A minibinder for a PRC-barrel domain-containing protein

A tyrosine on a target helix, with a valine and a leucine close by, offers a binder both an aromatic ring to lean on and a hydroxyl for hydrogen bonding. It belongs to a PRC-barrel domain-containing protein from Bacillota, and the sequence here may be just one domain of that protein.

Target sequence: MKANILLNVAVVSQKNGRRHGLVKSLVVVNHVVQYLVISTGGLFSKAQIFKPENIIDVNYKRLIIASEKDIIKIEGKKVKTYLEEAFPLMDYPVVDKNGEAFGHIVNATIEDGSFIISEYEISRSFFDDIDHGFAIIPAAELDYRDQVLHYQKEMFDLRFEKQGTGIANKLLGAK

Starting minibinder, 63 residues: SLPDRFTQIIKFLDGDFEALADASRTIANYRASGYDVDVDVEEDIDEDGNEIIVITLDVRKRQ

Predicted complex (target, then binder):
């Protein structure tokens, strides 16, 4: 599945039938989505998360979790560990092997069940996005170190794929 | 344009994960823009008694 289908999707508990918020962020560690972060409407509380293992089903408008008890709080003392080991998937910058700006993440391909990321979609530049589409980079070719993602291959190894639609972004903005 | 060296302080309420994600992107964007960044994270309490996170960035232009 594509990572973008998980964003701004309502989280519903199967057990109580209630809506608990919208998915706002996907937290990645070692090319695996470790947590999904929900927004419950602007309360001054600790972040609420759930693990992918607690997802029963994902459909067009809803992400169904087994129980509302699967929604837990992260302690603020983990902020330093987050910055060192994890990154938020969307819009995250990528550098080349020389540390020069490469682009930023606009999507990823996630394996169902395991939530392992196989490929990232990278916006390189406005001009490249129009002419060639997004760069499709296997997860093994990106390395997270020094609090930034590094593309380890040569520029001539890049593959590009034009995505067929902006309609999904328009519909998400309209809801 | 940014100077060759500066300090940035980012403050947000403890548990504001959107602000934490934005801070993570800010650090990464500096590194992608040719800067070295030293990151310090402290927990604090603001004047109203709210628990906050204070991130201090010491940003230096690389070479």
């Amino acid at each position: 599945m594509k990572a973008n289908i998980l964003l701004n999707v309502a989280v519903v508990s199967q057990k109580n039938g209630r809506r608990h918020g919208l998915v706002k962020s996907l937290v990645v560690v070692n090319h695996v989505v470790q947590y999904l972060v929900i927004s419950t409407g602007g309360l001054f509380s600790k972040a609420q998360i759930f693990k992918p293992e607690n997802i029963i089903d994902v459909n067009y408008k809803r992400l169904i979790i087994a129980s509302e008890k699967d929604i837990i709080k992260i302690e603020g003392k983990k902020v330093k560990t987050y910055l060192e080991e994890a990154f938020p998937l969307m819009d995250y910058p990528v550098v080349d092997k020389n540390g020069e700006a490469f682009g930023h993440i606009v999507n990823a391909t996630i394996e169902d069940g395991s939530f392992i990321i196989s490929e990232y979609e990278i916006s390189r530049s406005f001009f490249d996005d129009i002419d060639h589409g997004f760069a499709i980079i296997p997860a093994a070719e990106l390395d997270y170190r020094d609090q930034v993602l590094h593309y380890q291959k040569e520029m001539f190894d890049l593959r590009f794929e034009k995505q067929g639609t902006g309609i999904a972004n328009k519909l998400l903005g309209a809801k | 344009s940014l100077p060759d060296r500066f300090t940035q302080i980012i403050k947000f309420l403890d548990g504001d994960f959107e602000a934490l994600a934005d801070a993570s992107r800010t650090i990464a964007n500096y590194r992608a823009s040719g800067y070295d960044v030293d990151v310090d994270v402290e927990e604090d309490i603001d004047e109203d008694g709210n628990e906050i996170i204070v991130i201090t960035l010491d940003v230096r232009k690389r070479q």

The binder lays its first helix across this tyrosine, Y82, and on toward the target's P88, Y92 and P93, while its second and third strands meet the target's V79. Every structure and effect described here is computed rather than measured. Each mutant is made from, and compared with, the template, meaning the best design so far.

1. L20, in the binder's helix, rests against the target's V79, Y82 and L83. What does L20→F do to binding? It is predicted to impair binding, so leucine stays. The mutant cannot be placed reliably on the target, perhaps because a rigid ring fits this hydrophobic patch less well than leucine's smaller, branched side chain.

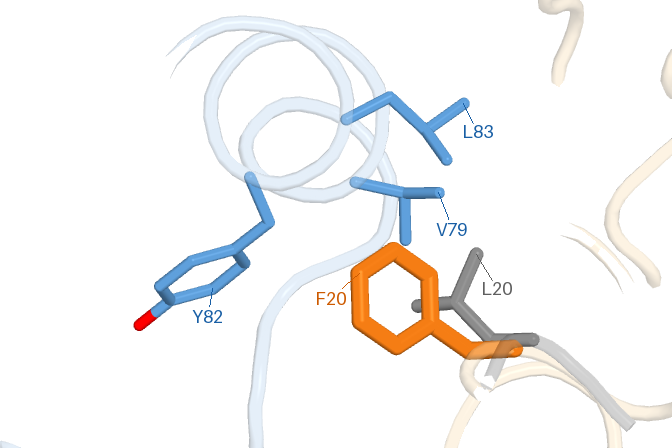
L20→F beside the target's V79, Y82 and L83, with the old side chain in gray, the new one in orange and target residues in blue. In every panel, a dashed line is a polar contact in that particular model; some don't hold up in repeat predictions, and the text doesn't count them.

2. Farther along the helix, binder A32 makes a backbone-to-backbone hydrogen bond with the target's A101. If the binder carries A32→Y, does binding get stronger? No, predicted binding stays about the same, and the template keeps alanine. The tyrosine lies against target residues P93 to V95 and A101 to H104, and binder N29 gains a hydrogen bond to that histidine. The backbone bond disappears, which may cancel the benefit.

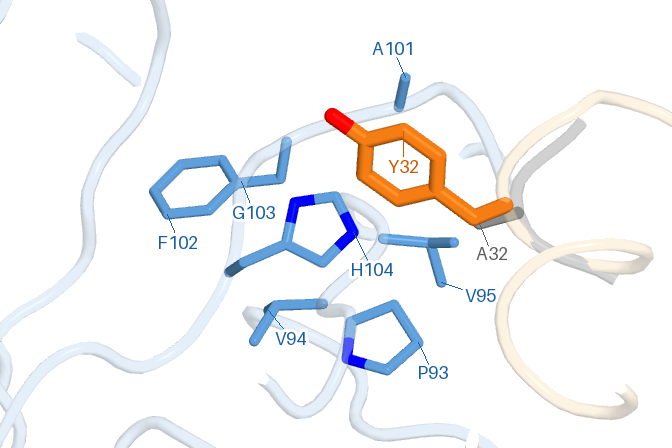
A32→Y with the target's P93 to V95 and A101 to H104.

3. E43, on the binder's second strand, touches the target's K77 and hydrogen-bonds to its backbone. How does binding shift, if at all, with E43→Q? It shows no real shift in the prediction, and glutamate stays. Glutamine keeps the contact without the hydrogen bond, suggesting that neither that bond nor the negative charge contributes much.

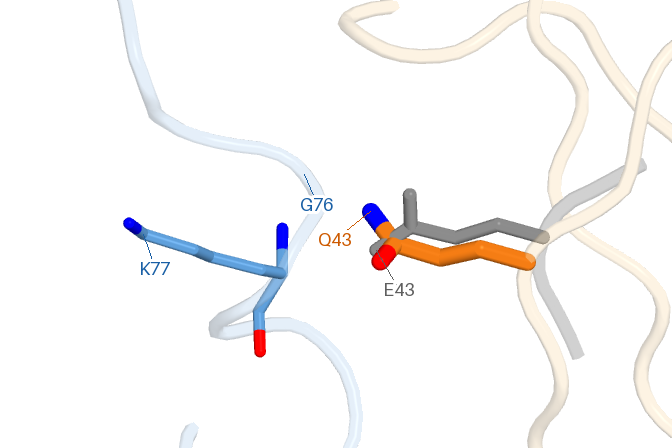
E43→Q near the target's G76 and K77.

4. Binder A32 still has its backbone bond to the target's A101. How does A32→L change binding? It sharply erodes predicted binding and is dropped. No dependable bound arrangement emerges. Size alone cannot be the cause, since the larger tyrosine is tolerated, and the contacts leave the difference unexplained.

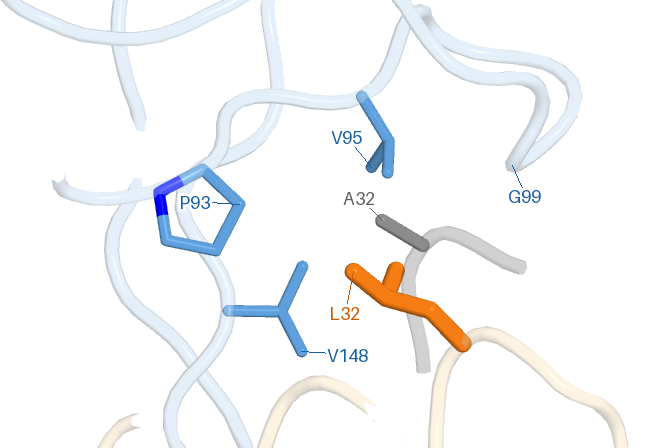
A32→L with the target's P93, V95, G99 and V148.

5. Back at binder L20, which sits against the target's V79, Y82 and L83, what does L20→Y do to binding? It impairs modelled binding, and leucine is again retained. The binder's position on the target becomes uncertain. Phenylalanine and tyrosine fare alike, so their shared ring is a likelier cause than the hydroxyl.

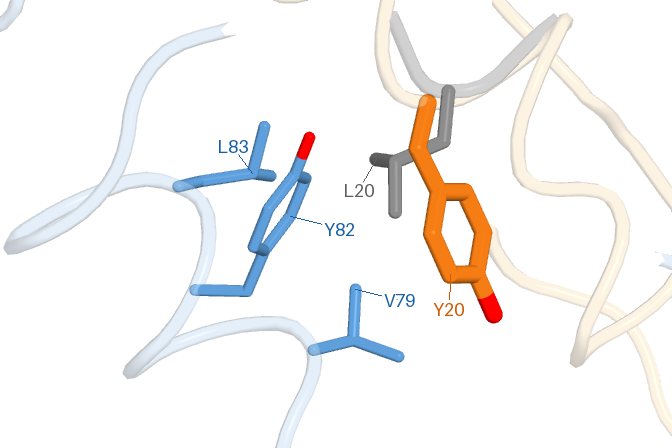
L20→Y beside the target's V79, Y82 and L83.

6. I27, in the binder's helix, contacts the target's L83 and Q147. Would I27→L strengthen binding? No, binding is expected to stay about the same, and the template is unchanged. Leucine touches only Q147 on the target. A side chain of equal size apparently serves about as well, even without the L83 contact.

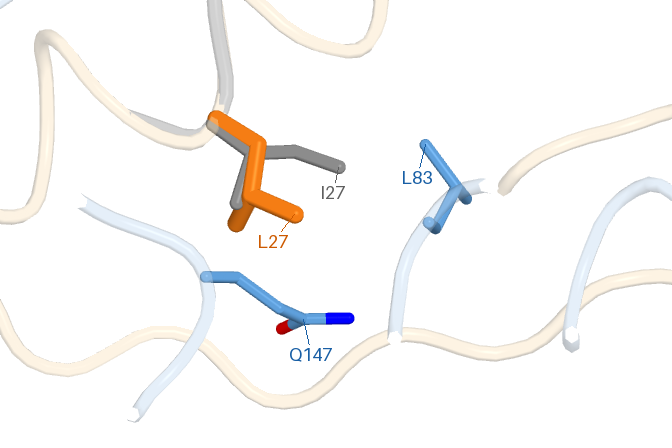
I27→L with the target's L83 and Q147.

7. S24, midway along the binder's helix, touches the target's P88. Which way does binding move, if at all, with S24→Y? Computed binding shifts far downward, and the mutation is discarded. The mutant has no convincing docked position. A large, stiff ring may be unable to fit between the helix and the target where serine sits.

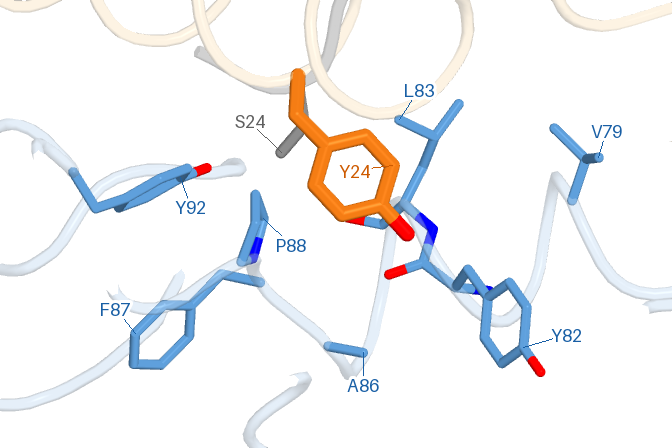
S24→Y among the target's Y82, L83, F87, P88 and Y92.

8. Starting again from binder S24 and its contact with the target's P88, how does S24→Q change binding? It boosts predicted binding, and this mutant becomes the template. Glutamine nestles among the target's Y82, L83, F87 and Y92, and hydrogen-bonds to Y82, Y144 and the backbone of A86. It probably suits this pocket because a slender, flexible stem carries its amide to polar partners among the rings. Elsewhere, binder D14 gains target G76, binder F17 trades target A47 for S25, binder R25 trades target D91 for Y92, and binder A21 leaves target P88.

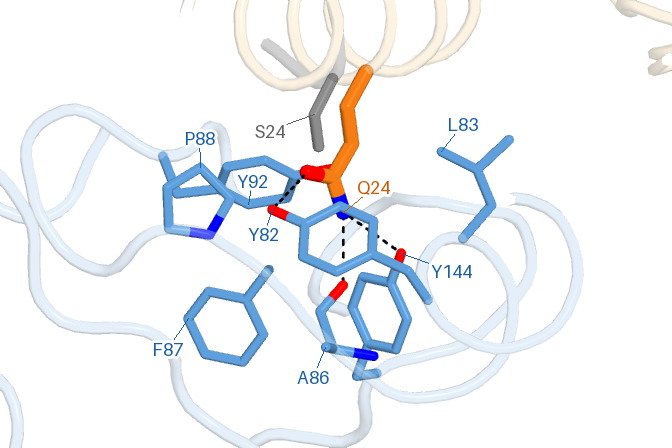
S24→Q among the target's Y82, L83, A86, F87, Y92 and Y144.

9. Binder Q24 now bonds to the target's Y82, Y144 and A86. What does Q24→T do to binding? It severely impairs binding in the prediction, so glutamine stays. No trustworthy complex results. Threonine is presumably too short to reach glutamine's partners, and its branch next to the backbone is also less comfortable in a helix.

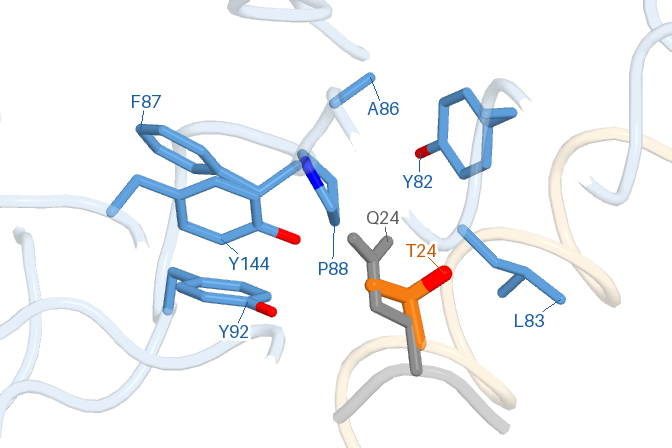
Q24→T with the target's Y82, A86, F87, Y92 and Y144.

10. A28, in the binder's helix, sits against the target's Y92, P93 and V148. If the binder carries A28→G, does it bind more tightly? No, modelled binding is about the same, and alanine is kept. Glycine only grazes the target's P93, Q147 and V148. Binder A21 and N29 pick up target P88 and P93 respectively, which may compensate, although binder D14 loses target G76.

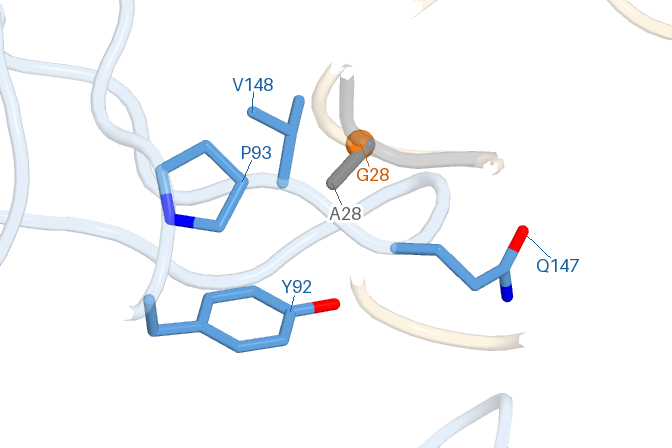
A28→G with the target's Y92, P93, Q147 and V148.

11. In the current template, binder I27 touches only the target's Q147. How does binding shift, if at all, with I27→V? Predicted binding shifts downward, and isoleucine remains. Valine still reaches Q147, while binder D14 loses its contact with target G76. Given that leucine is tolerated on the earlier template, the position may need more hydrophobic bulk than valine supplies.

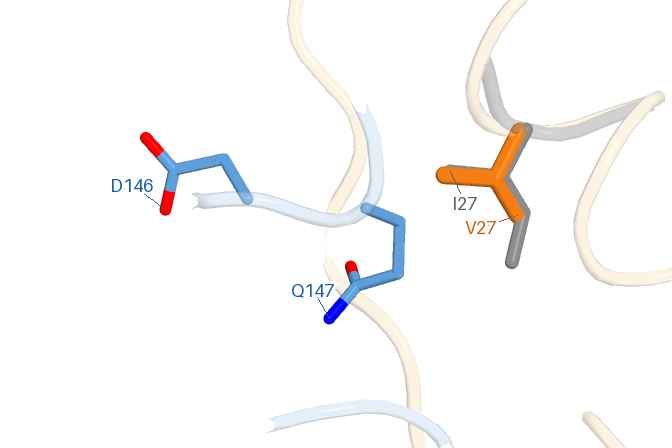
I27→V beside the target's D146 and Q147.

12. Y30, also in the binder's helix, has no lasting contact with the target. How does Y30→H change binding? It leaves computed binding essentially as is, and is not carried forward. Histidine likewise finds no consistent partner, which probably explains the indifference. A new contact between binder I53 and target G76 brings no evident benefit.

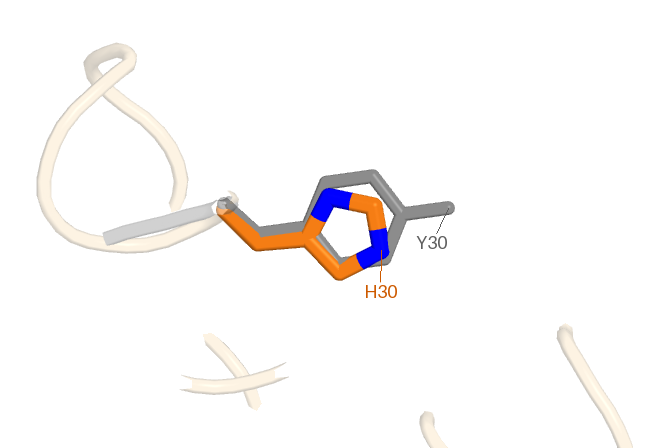
Y30→H, with no target residue near enough to be drawn.

13. R25, in the binder's helix, leans on the target's P88 and Y92 and hydrogen-bonds to the backbone of M90. What does R25→F do to binding? It is predicted to enhance binding, and joins Q24 in the template. Phenylalanine gives up the hydrogen bond and covers the target's P88, D91, Y92 and P93. Aromatic rings pair well with proline and tyrosine, a plausible source of the gain. Binder R31 also gains contact with target V148 and loses a hydrogen bond to target Q147.

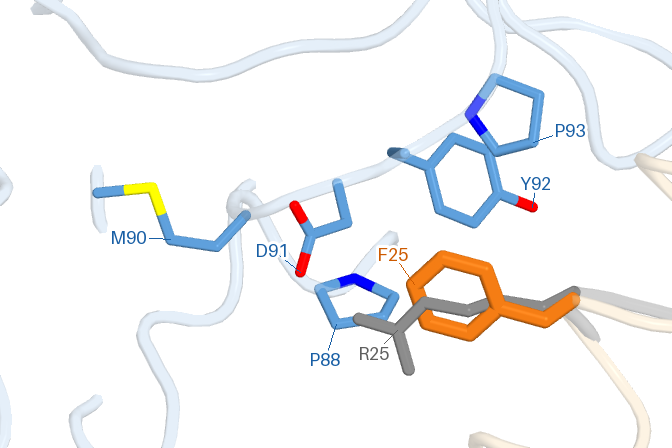
R25→F with the target's P88, M90, D91, Y92 and P93.

14. V41, on the binder's second strand, meets the target's V79. Would binding get stronger with V41→W? No, it is expected to weaken greatly instead, so valine stays. Tryptophan touches the target's V79 and K80, binder F17 moves from target S25 to I74, and binder Q24 gains a backbone hydrogen bond with target Y92. However, the hydrogen bonds from binder G15 to target A47 and from binder Q24 to target Y82 both vanish. The bulky ring seems to lever the binder out of position.

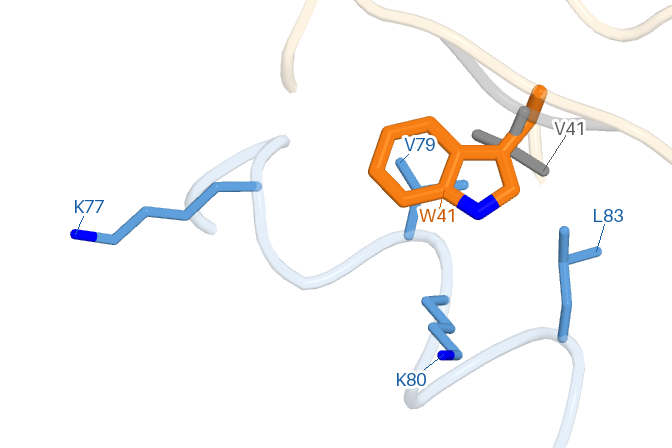
V41→W near the target's K77, V79, K80 and L83.

15. The template's Q24 both fills its pocket and bonds to the target's Y82, Y144 and A86. Does binding shift with Q24→M, and which way? It shifts steeply downward in the prediction, and glutamine is retained. Methionine touches the target's L83, F87, P88 and Y92 but makes none of those bonds, and binder F17 exchanges target S25 for I74. Because methionine is similar in length, the loss points to the importance of the amide.

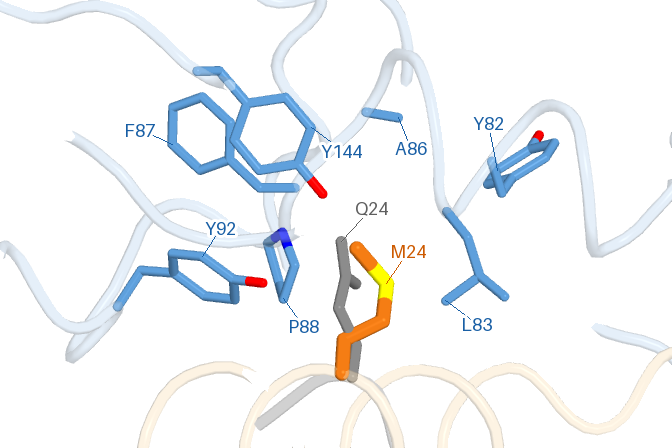
Q24→M among the target's Y82, L83, F87, P88, Y92 and Y144.

16. Binder Q24 is surrounded by the rings of the target's Y82, F87, Y92 and Y144. How does Q24→F change binding? It heavily erodes modelled binding, and the template stands. The mutant cannot be docked with any certainty. As with tyrosine at this position, the ring is probably too broad, and it cannot replace the amide's hydrogen bonds.

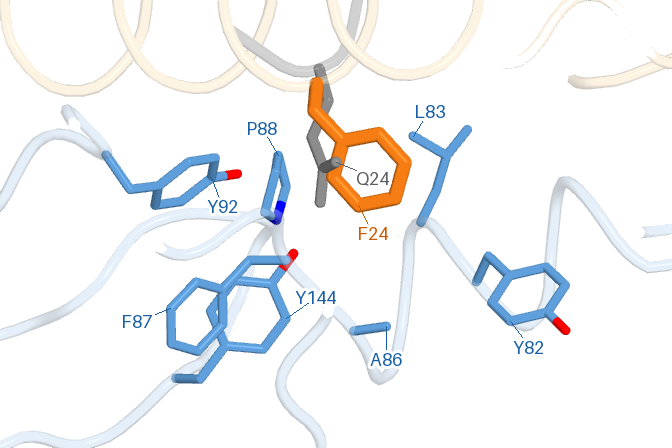
Q24→F among the target's Y82, A86, F87, Y92 and Y144.

17. I53, on the binder's third strand, lies against the target's V79. What does I53→N do to binding? It enhances predicted binding and enters the template. Asparagine keeps that contact, and binder F12 now reaches target V79 too. Binder F17 settles against target T40 with a backbone-to-backbone hydrogen bond, while binder R31 loses target V148. Asparagine itself gains no partner, so the benefit may come from a small adjustment in how the binder sits.

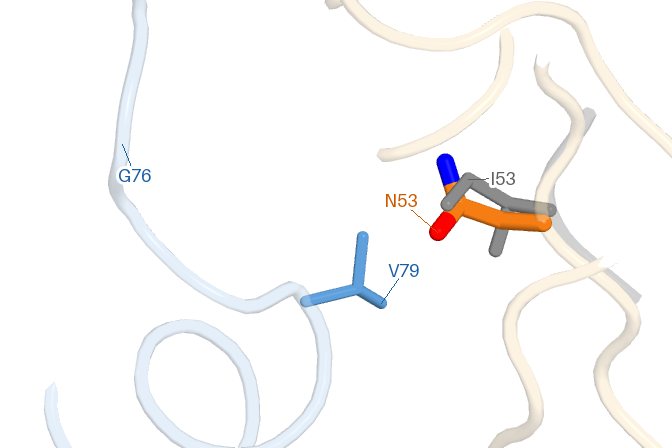
I53→N beside the target's G76 and V79.

18. K11, on the binder's first strand, makes no persistent contact with the target. If the binder carries K11→E, does binding get stronger? Yes, it is predicted to get stronger, and the mutation is kept. Glutamate has no regular partner either, so contacts do not explain the gain. The reversed charge might suit a lysine-rich target at a distance, or might help the binder's own fold.

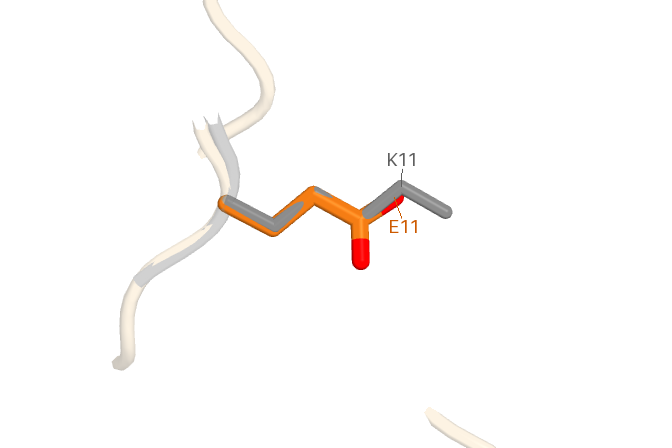
K11→E, with no target residue close enough to appear.

The best design overall carries K11→E, S24→Q, R25→F and I53→N. It is predicted to bind far better than the starting design, and its interface is modelled with confidence.

Final sequence: SLPDRFTQIIEFLDGDFEALADAQFTIANYRASGYDVDVDVEEDIDEDGNEINVITLDVRKRQ

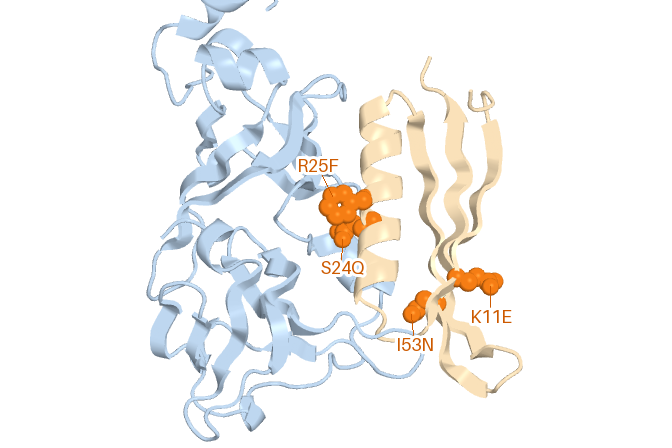
The whole final complex, with the target in pale blue, the binder in pale orange and the side chains that differ from the start as orange spheres.

The predictions favor a binder whose helix places glutamine at position 24, where it can hydrogen-bond to the target's Y82, Y144 and A86 backbone. Next to it, they favor phenylalanine at 25, over the target's P88, Y92 and P93. Leucine at 20 suits the target's V79, Y82 and L83, and position 27 appears to want a side chain the size of isoleucine or leucine. On the binder's strands, the preferred residues are valine at 41 and asparagine at 53, both against the target's V79, and glutamate at 11, away from direct contact.

The modelled interface also includes a salt bridge from binder D14 to target K46, a backbone bond from binder G15 to target A47, and binder F17 against target V27, V37 and Y82, though no mutation tests these. Binder positions 28, 30 and 43 each tolerate the one replacement tried.

The predictions argue against phenylalanine or tyrosine at binder positions 20 and 24, threonine or methionine at 24, valine at 27, leucine at 32 and tryptophan at 41. Above all, they favor keeping an amide in the pocket beside the target's Y82, however hydrophobic its lining looks.